Nanobody interface notes: a thiamine-pathway sulfur transfer protein from Verrucomicrobiota

The site on this protein poses a mixed chemical problem. A small greasy patch lies beside exposed backbone, with acidic and basic side chains scattered around it. A binder has to bury carbon against the patch, satisfy the backbone's hydrogen bonding, and put the right charge opposite each charged residue. The target is a sulfur transfer protein involved in thiamine biosynthesis, and the chain shown may be one domain of it. The binder is a nanobody. Its structures and binding effects were all computed, by scoring interfaces that a model had generated, and nothing was measured.

Target sequence: MPDECRIHVNGKEATVPAGTSVSDLLVSLGYPAKIVLVELNKEVLPRREWSVRRLQPEDRVEVLRVVAGG

Starting nanobody: QVQLQESGGGLVQAGGSLKLSCTASGLTLSDYNMGWFRQIARKKREFVASISSRVGIKNYLDSVKGRFIISRDDAKNTLYLQMNSLKPEDTAVYYCAAGNIAYDPDDPSRYAYWGQGTQVTVSS

Predicted starting complex, target first:
């Protein structure tokens, strides 16, 4: 298993440690979790799944800010 | 008082290598999103590389991918930039920066603390 994997966040390449969850990604990048939605591979990922969903090589993550609060 | 100090710059021939260091005081590097930027006279600061807080998510400018490696040593509270296969176009003042937001790592406005810079000159 490689120690790191390549993913795409909002259209830009990023390298994450193997085993990084979507929740880890959001916290590490500084996204305020209460005001964002996540699409993983073009499907909305429910908030309850963020902590258990591990990023896979070439995953495409779109982080969308919710306007007018959270 | 937060301070960032860069070191390791200098004159090197094209194809050579340099390793830049950025030592921090007044903050714990792993709690911050850390970046390297560079600036050539008459140009805006250009993003080079970043490493996110704790997890260590890395981003690179396309033109340095595969040549530059960002890393940090949490025990020494030090950020590194290993620069290999240097080109004259890499000549610039290199700055270390720290911020709280890493989702726009190439935006200098996301970084609150900056070092004074270290000169890297790559000769033909």
């Amino acid at each position: 298993m490689p120690d790191e994997c390549r993913i795409h966040v909002n259209g830009k390449e990023a390298t994450v440690p193997a085993g990084t969850s979507v929740s880890d990604l959001l916290v590490s990048l500084g996204y305020p979790a209460k005001i964002v939605l996540v699409e993983l591979n073009k499907e909305v990922l429910p908030r309850r799944e963020w902590s258990v969903r591990r990023l896979q090589p070439e995953d495409r993550v779109e982080v969308l800010r919710v306007v007018a609060g959270g | 008082q937060v301070q960032l100090q860069e070191s390791g710059g200098g004159l090197v021939q094209a194809g050579g290598s340099l390793k830049l260091s950025c030592t921090a005081s007044g903050l714990t590097l792993s709690d911050y999103n850390m970046g390297w930027f560079r600036q050539i006279a008459r140009k805006k600061r250009e993003f080079v590389a970043s490493i996110s807080s704790r997890v260590g998510i890395k981003n690179y400018l396309d033109s340095v991918k595969g040549r530059f490696i960002i890393s940090r040593d949490d025990a020494k509270n030090t950020l590194y930039l290993q620069m290999n296969s240097l080109k004259p176009e890499d000549t610039a003042v290199y700055y270390c920066a720290a911020g709280n937001i890493a989702y726009d790592p190439d935006d200098p406005s996301r970084y609150a603390y900056w070092g004074q810079g270290t000169q890297v000159t790559v000769s033909s």

Numbering runs sequentially along each chain, so it will not match standard antibody schemes. In the starting model, CDR2 did much of the work. I57 sat on the target's V16, L25 and L29, K58 paired with E4, and S52 and S53 hydrogen-bonded to S28. In CDR3, A102 and Y103 met L29 through backbone hydrogen bonds, and D106 faced K12. Framework K65 paired with E13. This design was the first template.

On the matter of V55→S + A102→V, predicted binding suffered plainly. V55, in CDR2, had rested on the target's P17 and S28, while A102, in CDR3, touched L29 and shared a backbone hydrogen bond with it. The variant gave no reliable interface. Serine is smaller and more polar than valine, so lost greasy contact may have contributed, but the edits were not separated. The template stayed.

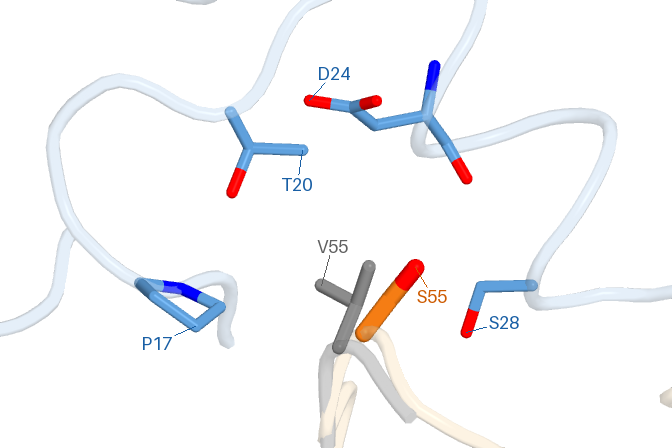
Close-up of V55→S laid onto the earlier design's pose, with the old side chain gray, the new one orange and target residues P17, T20, D24 and S28 blue. In every panel, a dashed line is a polar contact in that particular model; a bond that most other predictions lack is treated as absent in the text.

S52→N + D106→N was expected to weaken binding, by a plain margin. CDR2's S52 had hydrogen-bonded to target S28, and CDR3's D106 had formed a salt bridge with K12. Asparagine carries no charge, so losing the attraction to K12 is a likely part of the cost. The variant's own contacts could not be read with confidence, and the template was kept.

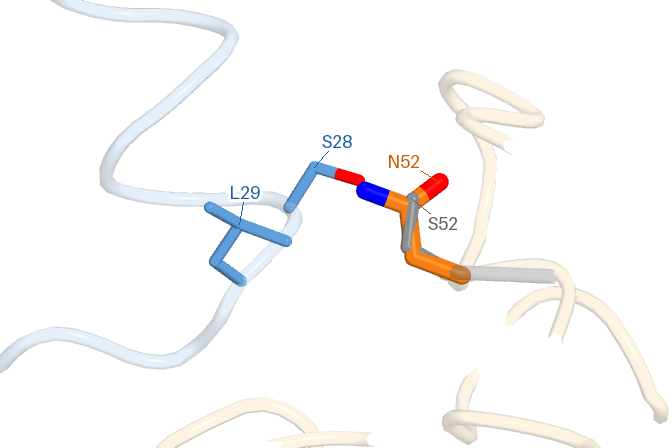
Close-up of S52→N laid onto the earlier design's pose, with target residues S28 and L29.

Y103→I vs. the template (predicted binding): a plain advantage to the template. This CDR3 tyrosine had covered the target's L29, G30 and Y31, with a backbone hydrogen bond to L29. Isoleucine has neither a ring nor a polar group, which may suit this stretch poorly. Its modelled placement was too uncertain to say more, and the edit was dropped.

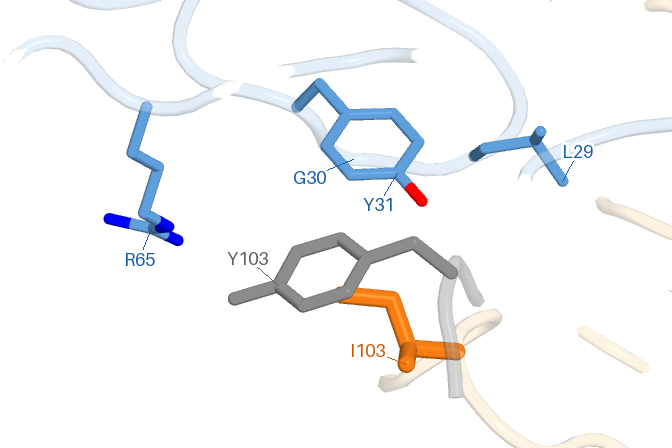
Close-up of Y103→I, with target residues L29, G30, Y31 and R65.

Basically, N33→R + N59→L pushed predicted binding downward, plainly so. N33, in CDR1, had only grazed target S28; N59, in CDR2, had rested on A14. Leucine exchanged a polar amide for a purely greasy side chain, a plausible loss, though the new arginine may share the blame. No trustworthy contacts emerged for either, and the template did not change.

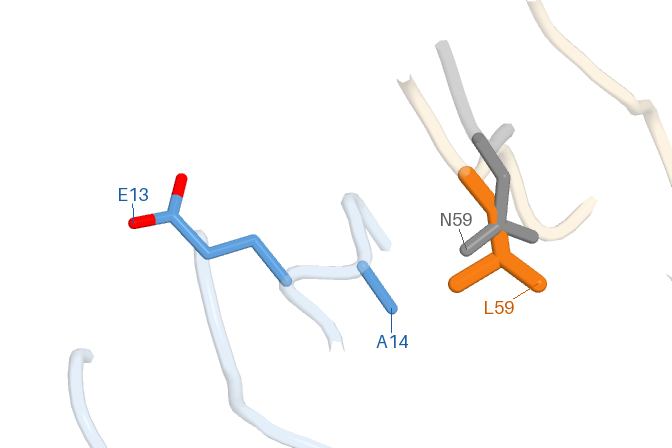
Close-up of N59→L, with target residues E13 and A14.

If N59→Q + I101→N was made, binding was likely to be far better. Q59 stayed against the target's A14 and added a side-chain hydrogen bond to the backbone of E13. Glutamine keeps asparagine's amide on a longer chain, which probably helped it reach. In CDR3, N101 made only slight contact with L29 and G30, and V55 lost its packing on S28. The gain belongs to the pair. Both edits were carried forward.

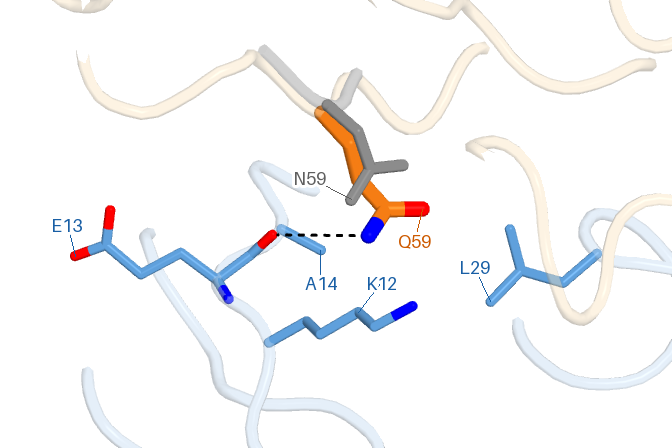
Close-up of N59→Q, with target residues K12, E13, A14 and L29.

On the matter of K58→P, predicted binding suffered badly. The CDR2 lysine had held a salt bridge with the target's E4 and a mutual backbone hydrogen bond with T15. Proline has no charge to offer E4, which probably explains much of the loss, though the variant's interface was itself uncertain. K58 remained in the template.

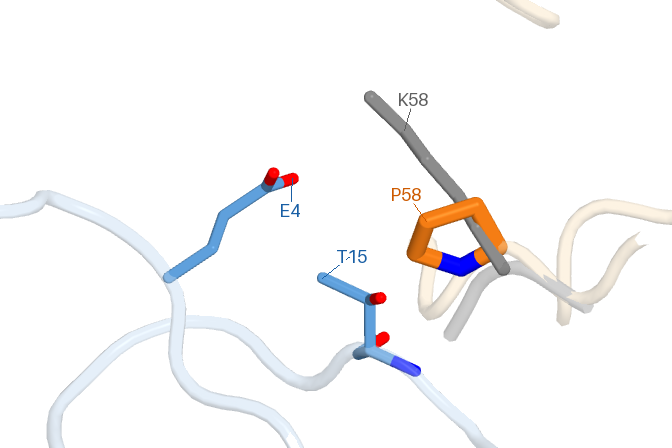
Close-up of K58→P laid onto the earlier design's pose, with target residues E4 and T15.

S52→T + Y103→S was expected to leave binding about as it was. T52 kept the hydrogen bond to target S28. S103 gave up the backbone bond to L29 and the contacts with G30 and Y31, and S53 lost its hydrogen bonds to S28. Against that, V55 and I57 gained contact with S28. These shifts may have offset one another. The template was not replaced.

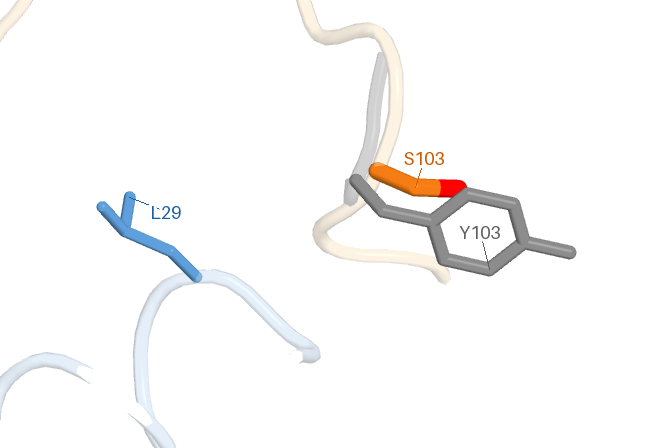
Close-up of Y103→S, with the old binder laid onto the new pose and target residue L29.

K58→Y + N101→R vs. the template (predicted binding): a large advantage to the template. Y58 hydrogen-bonded to the target's E4, packed on E4 and T15, and kept the backbone bond with T15. What it lacked was lysine's positive charge, a likely reason for the loss. R101 still only brushed L29 and G30, and S52 lost its bond to S28. The arginine's share is unknown, and neither edit was kept.

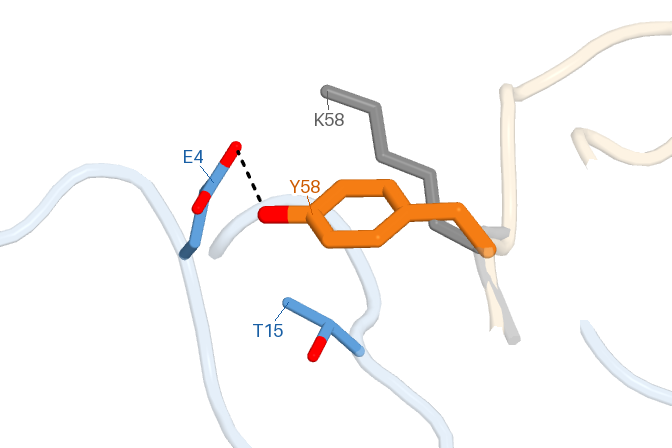
Close-up of K58→Y, with target residues E4 and T15.

Basically, N101→I + A102→G pushed predicted binding sharply downward. The first edit restored the starting residue at a position that barely met the target. The second altered A102, whose backbone was hydrogen-bonded with L29. Glycine is more flexible than alanine and may hold that loop less well, but with no dependable pose the two effects cannot be divided. The template stood.

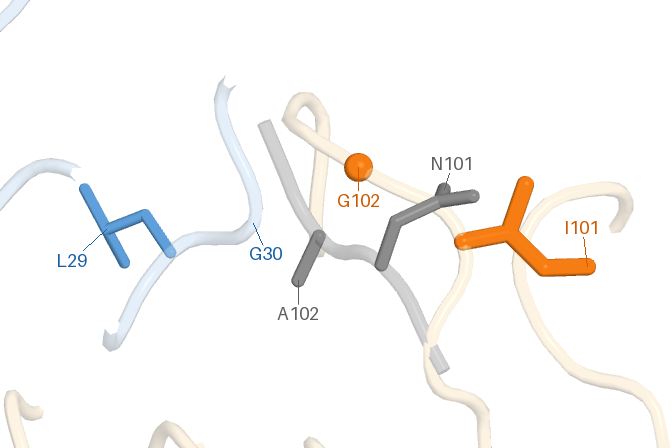
Close-up of N101→I and A102→G laid onto the earlier design's pose, with target residues L29 and G30.

If S53→A + I57→L was made, binding was likely to be far poorer. S53 had bonded to target S28 through both its backbone and its side chain; A53, which has no hydroxyl, merely grazed it. L57 packed on A14 and V16 but left L25 and L29. V55 gained contact with S28, while Y103 lost Y31. Weaker greasy contact is one plausible cause, and both edits were set aside.

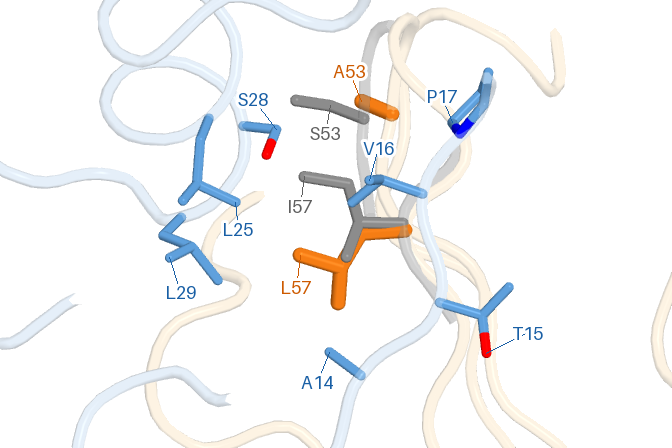
Close-up of S53→A and I57→L, with target residues A14, T15, V16, P17, L25, S28 and L29.

On the matter of Y103→V + D104→G, predicted binding suffered heavily. V103 still met the target's Y31 but lost G30 and the backbone hydrogen bond with L29. D104 had touched K12 only lightly, and G104 did not touch the target at all. S53 also lost its side-chain bond to the S28 backbone. Valine's smaller, nonpolar side chain may have covered this area poorly, though the glycine clouds the reading. The template was unchanged.

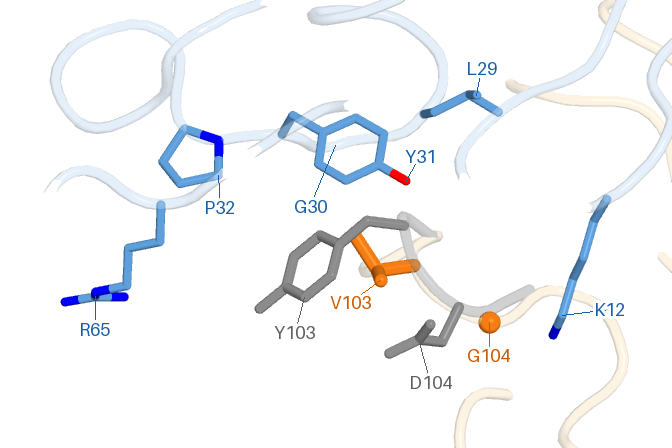
Close-up of Y103→V and D104→G, with target residues K12, L29, G30, Y31, P32 and R65.

V55→L + I57→H was expected to weaken binding by a large margin. I57 had been buried against the target's V16, L25 and L29, while V55 lightly touched P17, D24 and S28. Histidine is more polar than isoleucine and probably a poor match for that greasy patch. The leucine's effect cannot be told apart, as the new interface was not reliable. The template held.

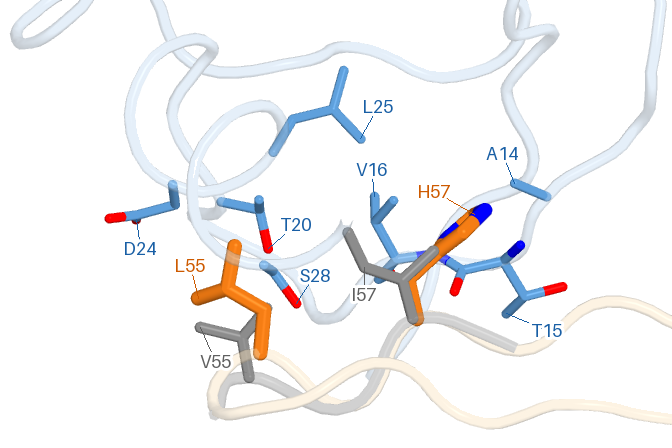
Close-up of V55→L and I57→H laid onto the earlier design's pose, with target residues A14, T15, V16, T20, D24, L25 and S28.

N33→E + D106→Q vs. the template (predicted binding): a plain advantage to the template. Residue 33 had no steady target contact before or after, and residue 106 made light contact with K12 both times. The contacts therefore explain little. Losing a negative charge near K12 is a reasonable suspicion, no more. Neither edit went forward.

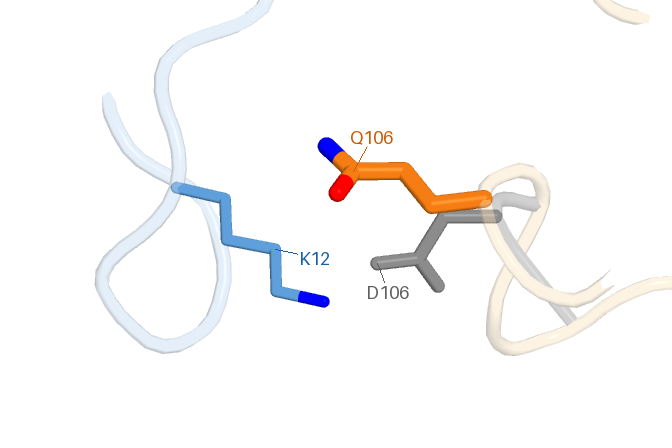
Close-up of D106→Q, with target residue K12.

Basically, I57→L pushed predicted binding sharply downward, this time with no companion edit. L57 sat on the target's A14 and V16 instead of V16, L25 and L29, and S53 lost its side-chain bond to the S28 backbone, although V55 gained S28. Leucine is just as greasy as isoleucine, so its different branching probably matters here. I57 stayed in the template.

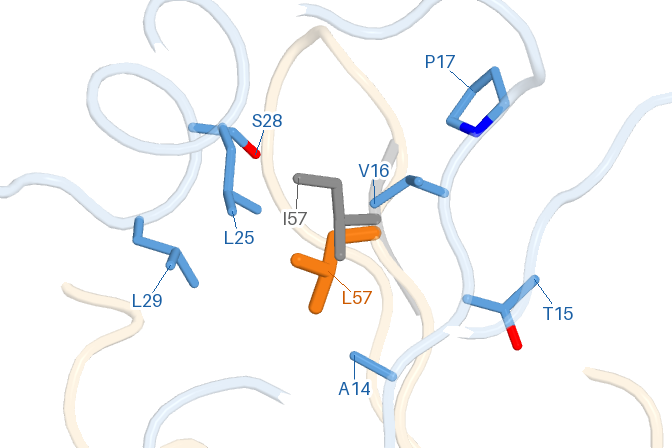
Close-up of I57→L, with target residues A14, T15, V16, P17, L25, S28 and L29.

If K58→P + Y103→D was made, binding was likely to be far poorer. The proline again removed the charge facing target E4, and alone it had already been predicted to cost a great deal. Y103 had its backbone bond with L29 and its contacts with G30 and Y31 at stake, but the variant's pose was too doubtful to judge the aspartate. The template was retained.

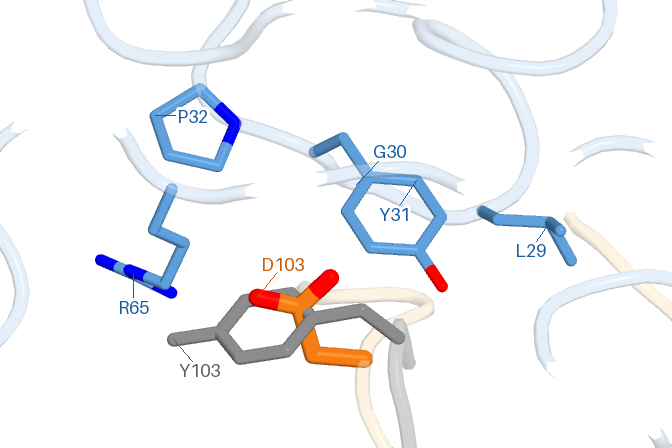
Close-up of Y103→D laid onto the earlier design's pose, with target residues L29, G30, Y31, P32 and R65.

On the matter of Y103→Q, predicted binding improved greatly. Q103's side chain hydrogen-bonded to the backbone of target G30 and to R65 while still packing on Y31. The backbone bond with L29 was no longer seen, and I57 gained contact with S28. Glutamine's polar amide probably suits this mixed surface better than tyrosine's ring. As the only edit, it earned the credit and joined the template.

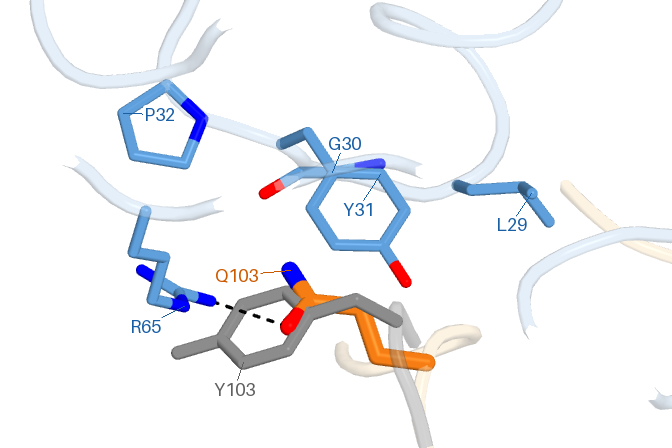
Close-up of Y103→Q, with target residues L29, G30, Y31, P32 and R65.

V55→Q + G56→R was expected to weaken binding severely. V55 had packed on target D24, and G56 had brushed T15, P17 and S28. Replacing the smallest residue with a large, charged one may have crowded the loop, but the glutamine could also have hurt, and no sound interface was left to compare. Both edits were discarded.

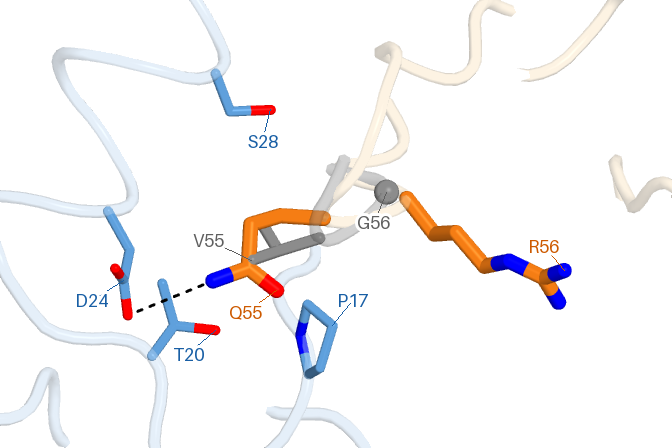
Close-up of V55→Q and G56→R, with target residues P17, T20, D24 and S28.

S52→G + I57→V vs. the template (predicted binding): a plain advantage to the variant. G52 lost the hydrogen bond to target S28. V57 kept V16, L25, S28 and L29 and added a backbone hydrogen bond to S28. S53 gained a side-chain bond to the V27 backbone and a mutual backbone bond with S28, and A102 regained its backbone bond with L29. Valine, slightly smaller but still greasy, evidently fitted the patch. The edits share the credit, and both were carried forward.

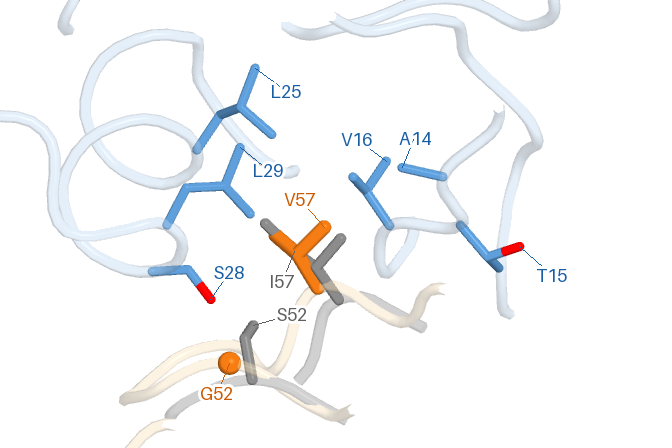
Close-up of S52→G and I57→V, with target residues A14, T15, V16, L25, S28 and L29.

Basically, V57→R + Q103→D pushed predicted binding far downward. Arginine put a charge where valine had met the target's V16, L25 and L29, a likely mismatch. Aspartate replaced the glutamine that had bonded to G30 and R65, so its part is unresolved. With no credible pose for the variant, the template remained.

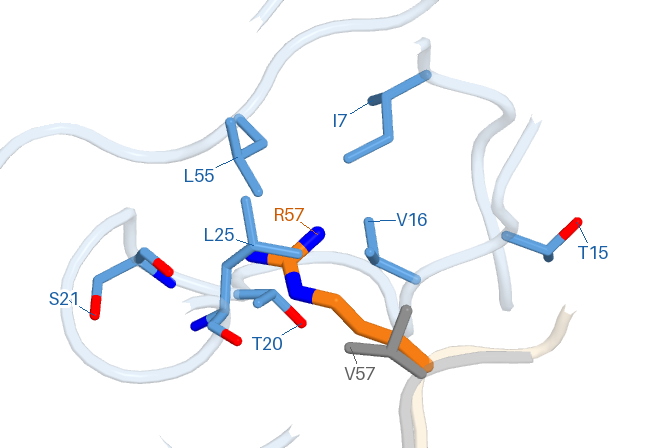
Close-up of V57→R laid onto the earlier design's pose, with target residues I7, T15, V16, T20, S21, L25 and L55.

The best design overall was therefore the template carrying S52→G, I57→V, N59→Q, I101→N and Y103→Q, predicted to bind far better than the starting nanobody.

Final nanobody: QVQLQESGGGLVQAGGSLKLSCTASGLTLSDYNMGWFRQIARKKREFVASIGSRVGVKQYLDSVKGRFIISRDDAKNTLYLQMNSLKPEDTAVYYCAAGNNAQDPDDPSRYAYWGQGTQVTVSS

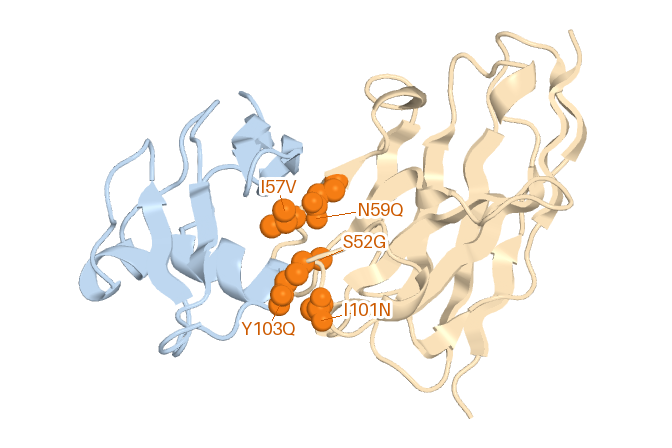
The whole final complex, target pale blue and binder pale orange, with the side chains that differ from the start as orange spheres.

Taken together, the predictions favor a compact, greasy, beta-branched side chain at binder position 57, against the target's V16, L25 and L29. Valine and isoleucine served; leucine failed alone, and histidine and arginine failed in company. Position 58 wants lysine opposite E4, since proline failed alone and tyrosine failed alongside another edit. Position 103 favors glutamine, which can reach G30 and R65; isoleucine did worse alone, while valine and aspartate appeared only in losing pairs. Glutamine at 59 looks useful beside E13 and A14, though it arrived together with N101. Aspartate at 106 is best kept facing K12, and valine at 55 is best left alone, but every test of either came with a second edit. Position 52 looks tolerant, as threonine and glycine both appeared without a predicted loss. K65, paired with E13, was never varied, so keeping it is simply prudent. The things to avoid are charge or polarity on the greasy patch, and loss of the positive charge that answers E4.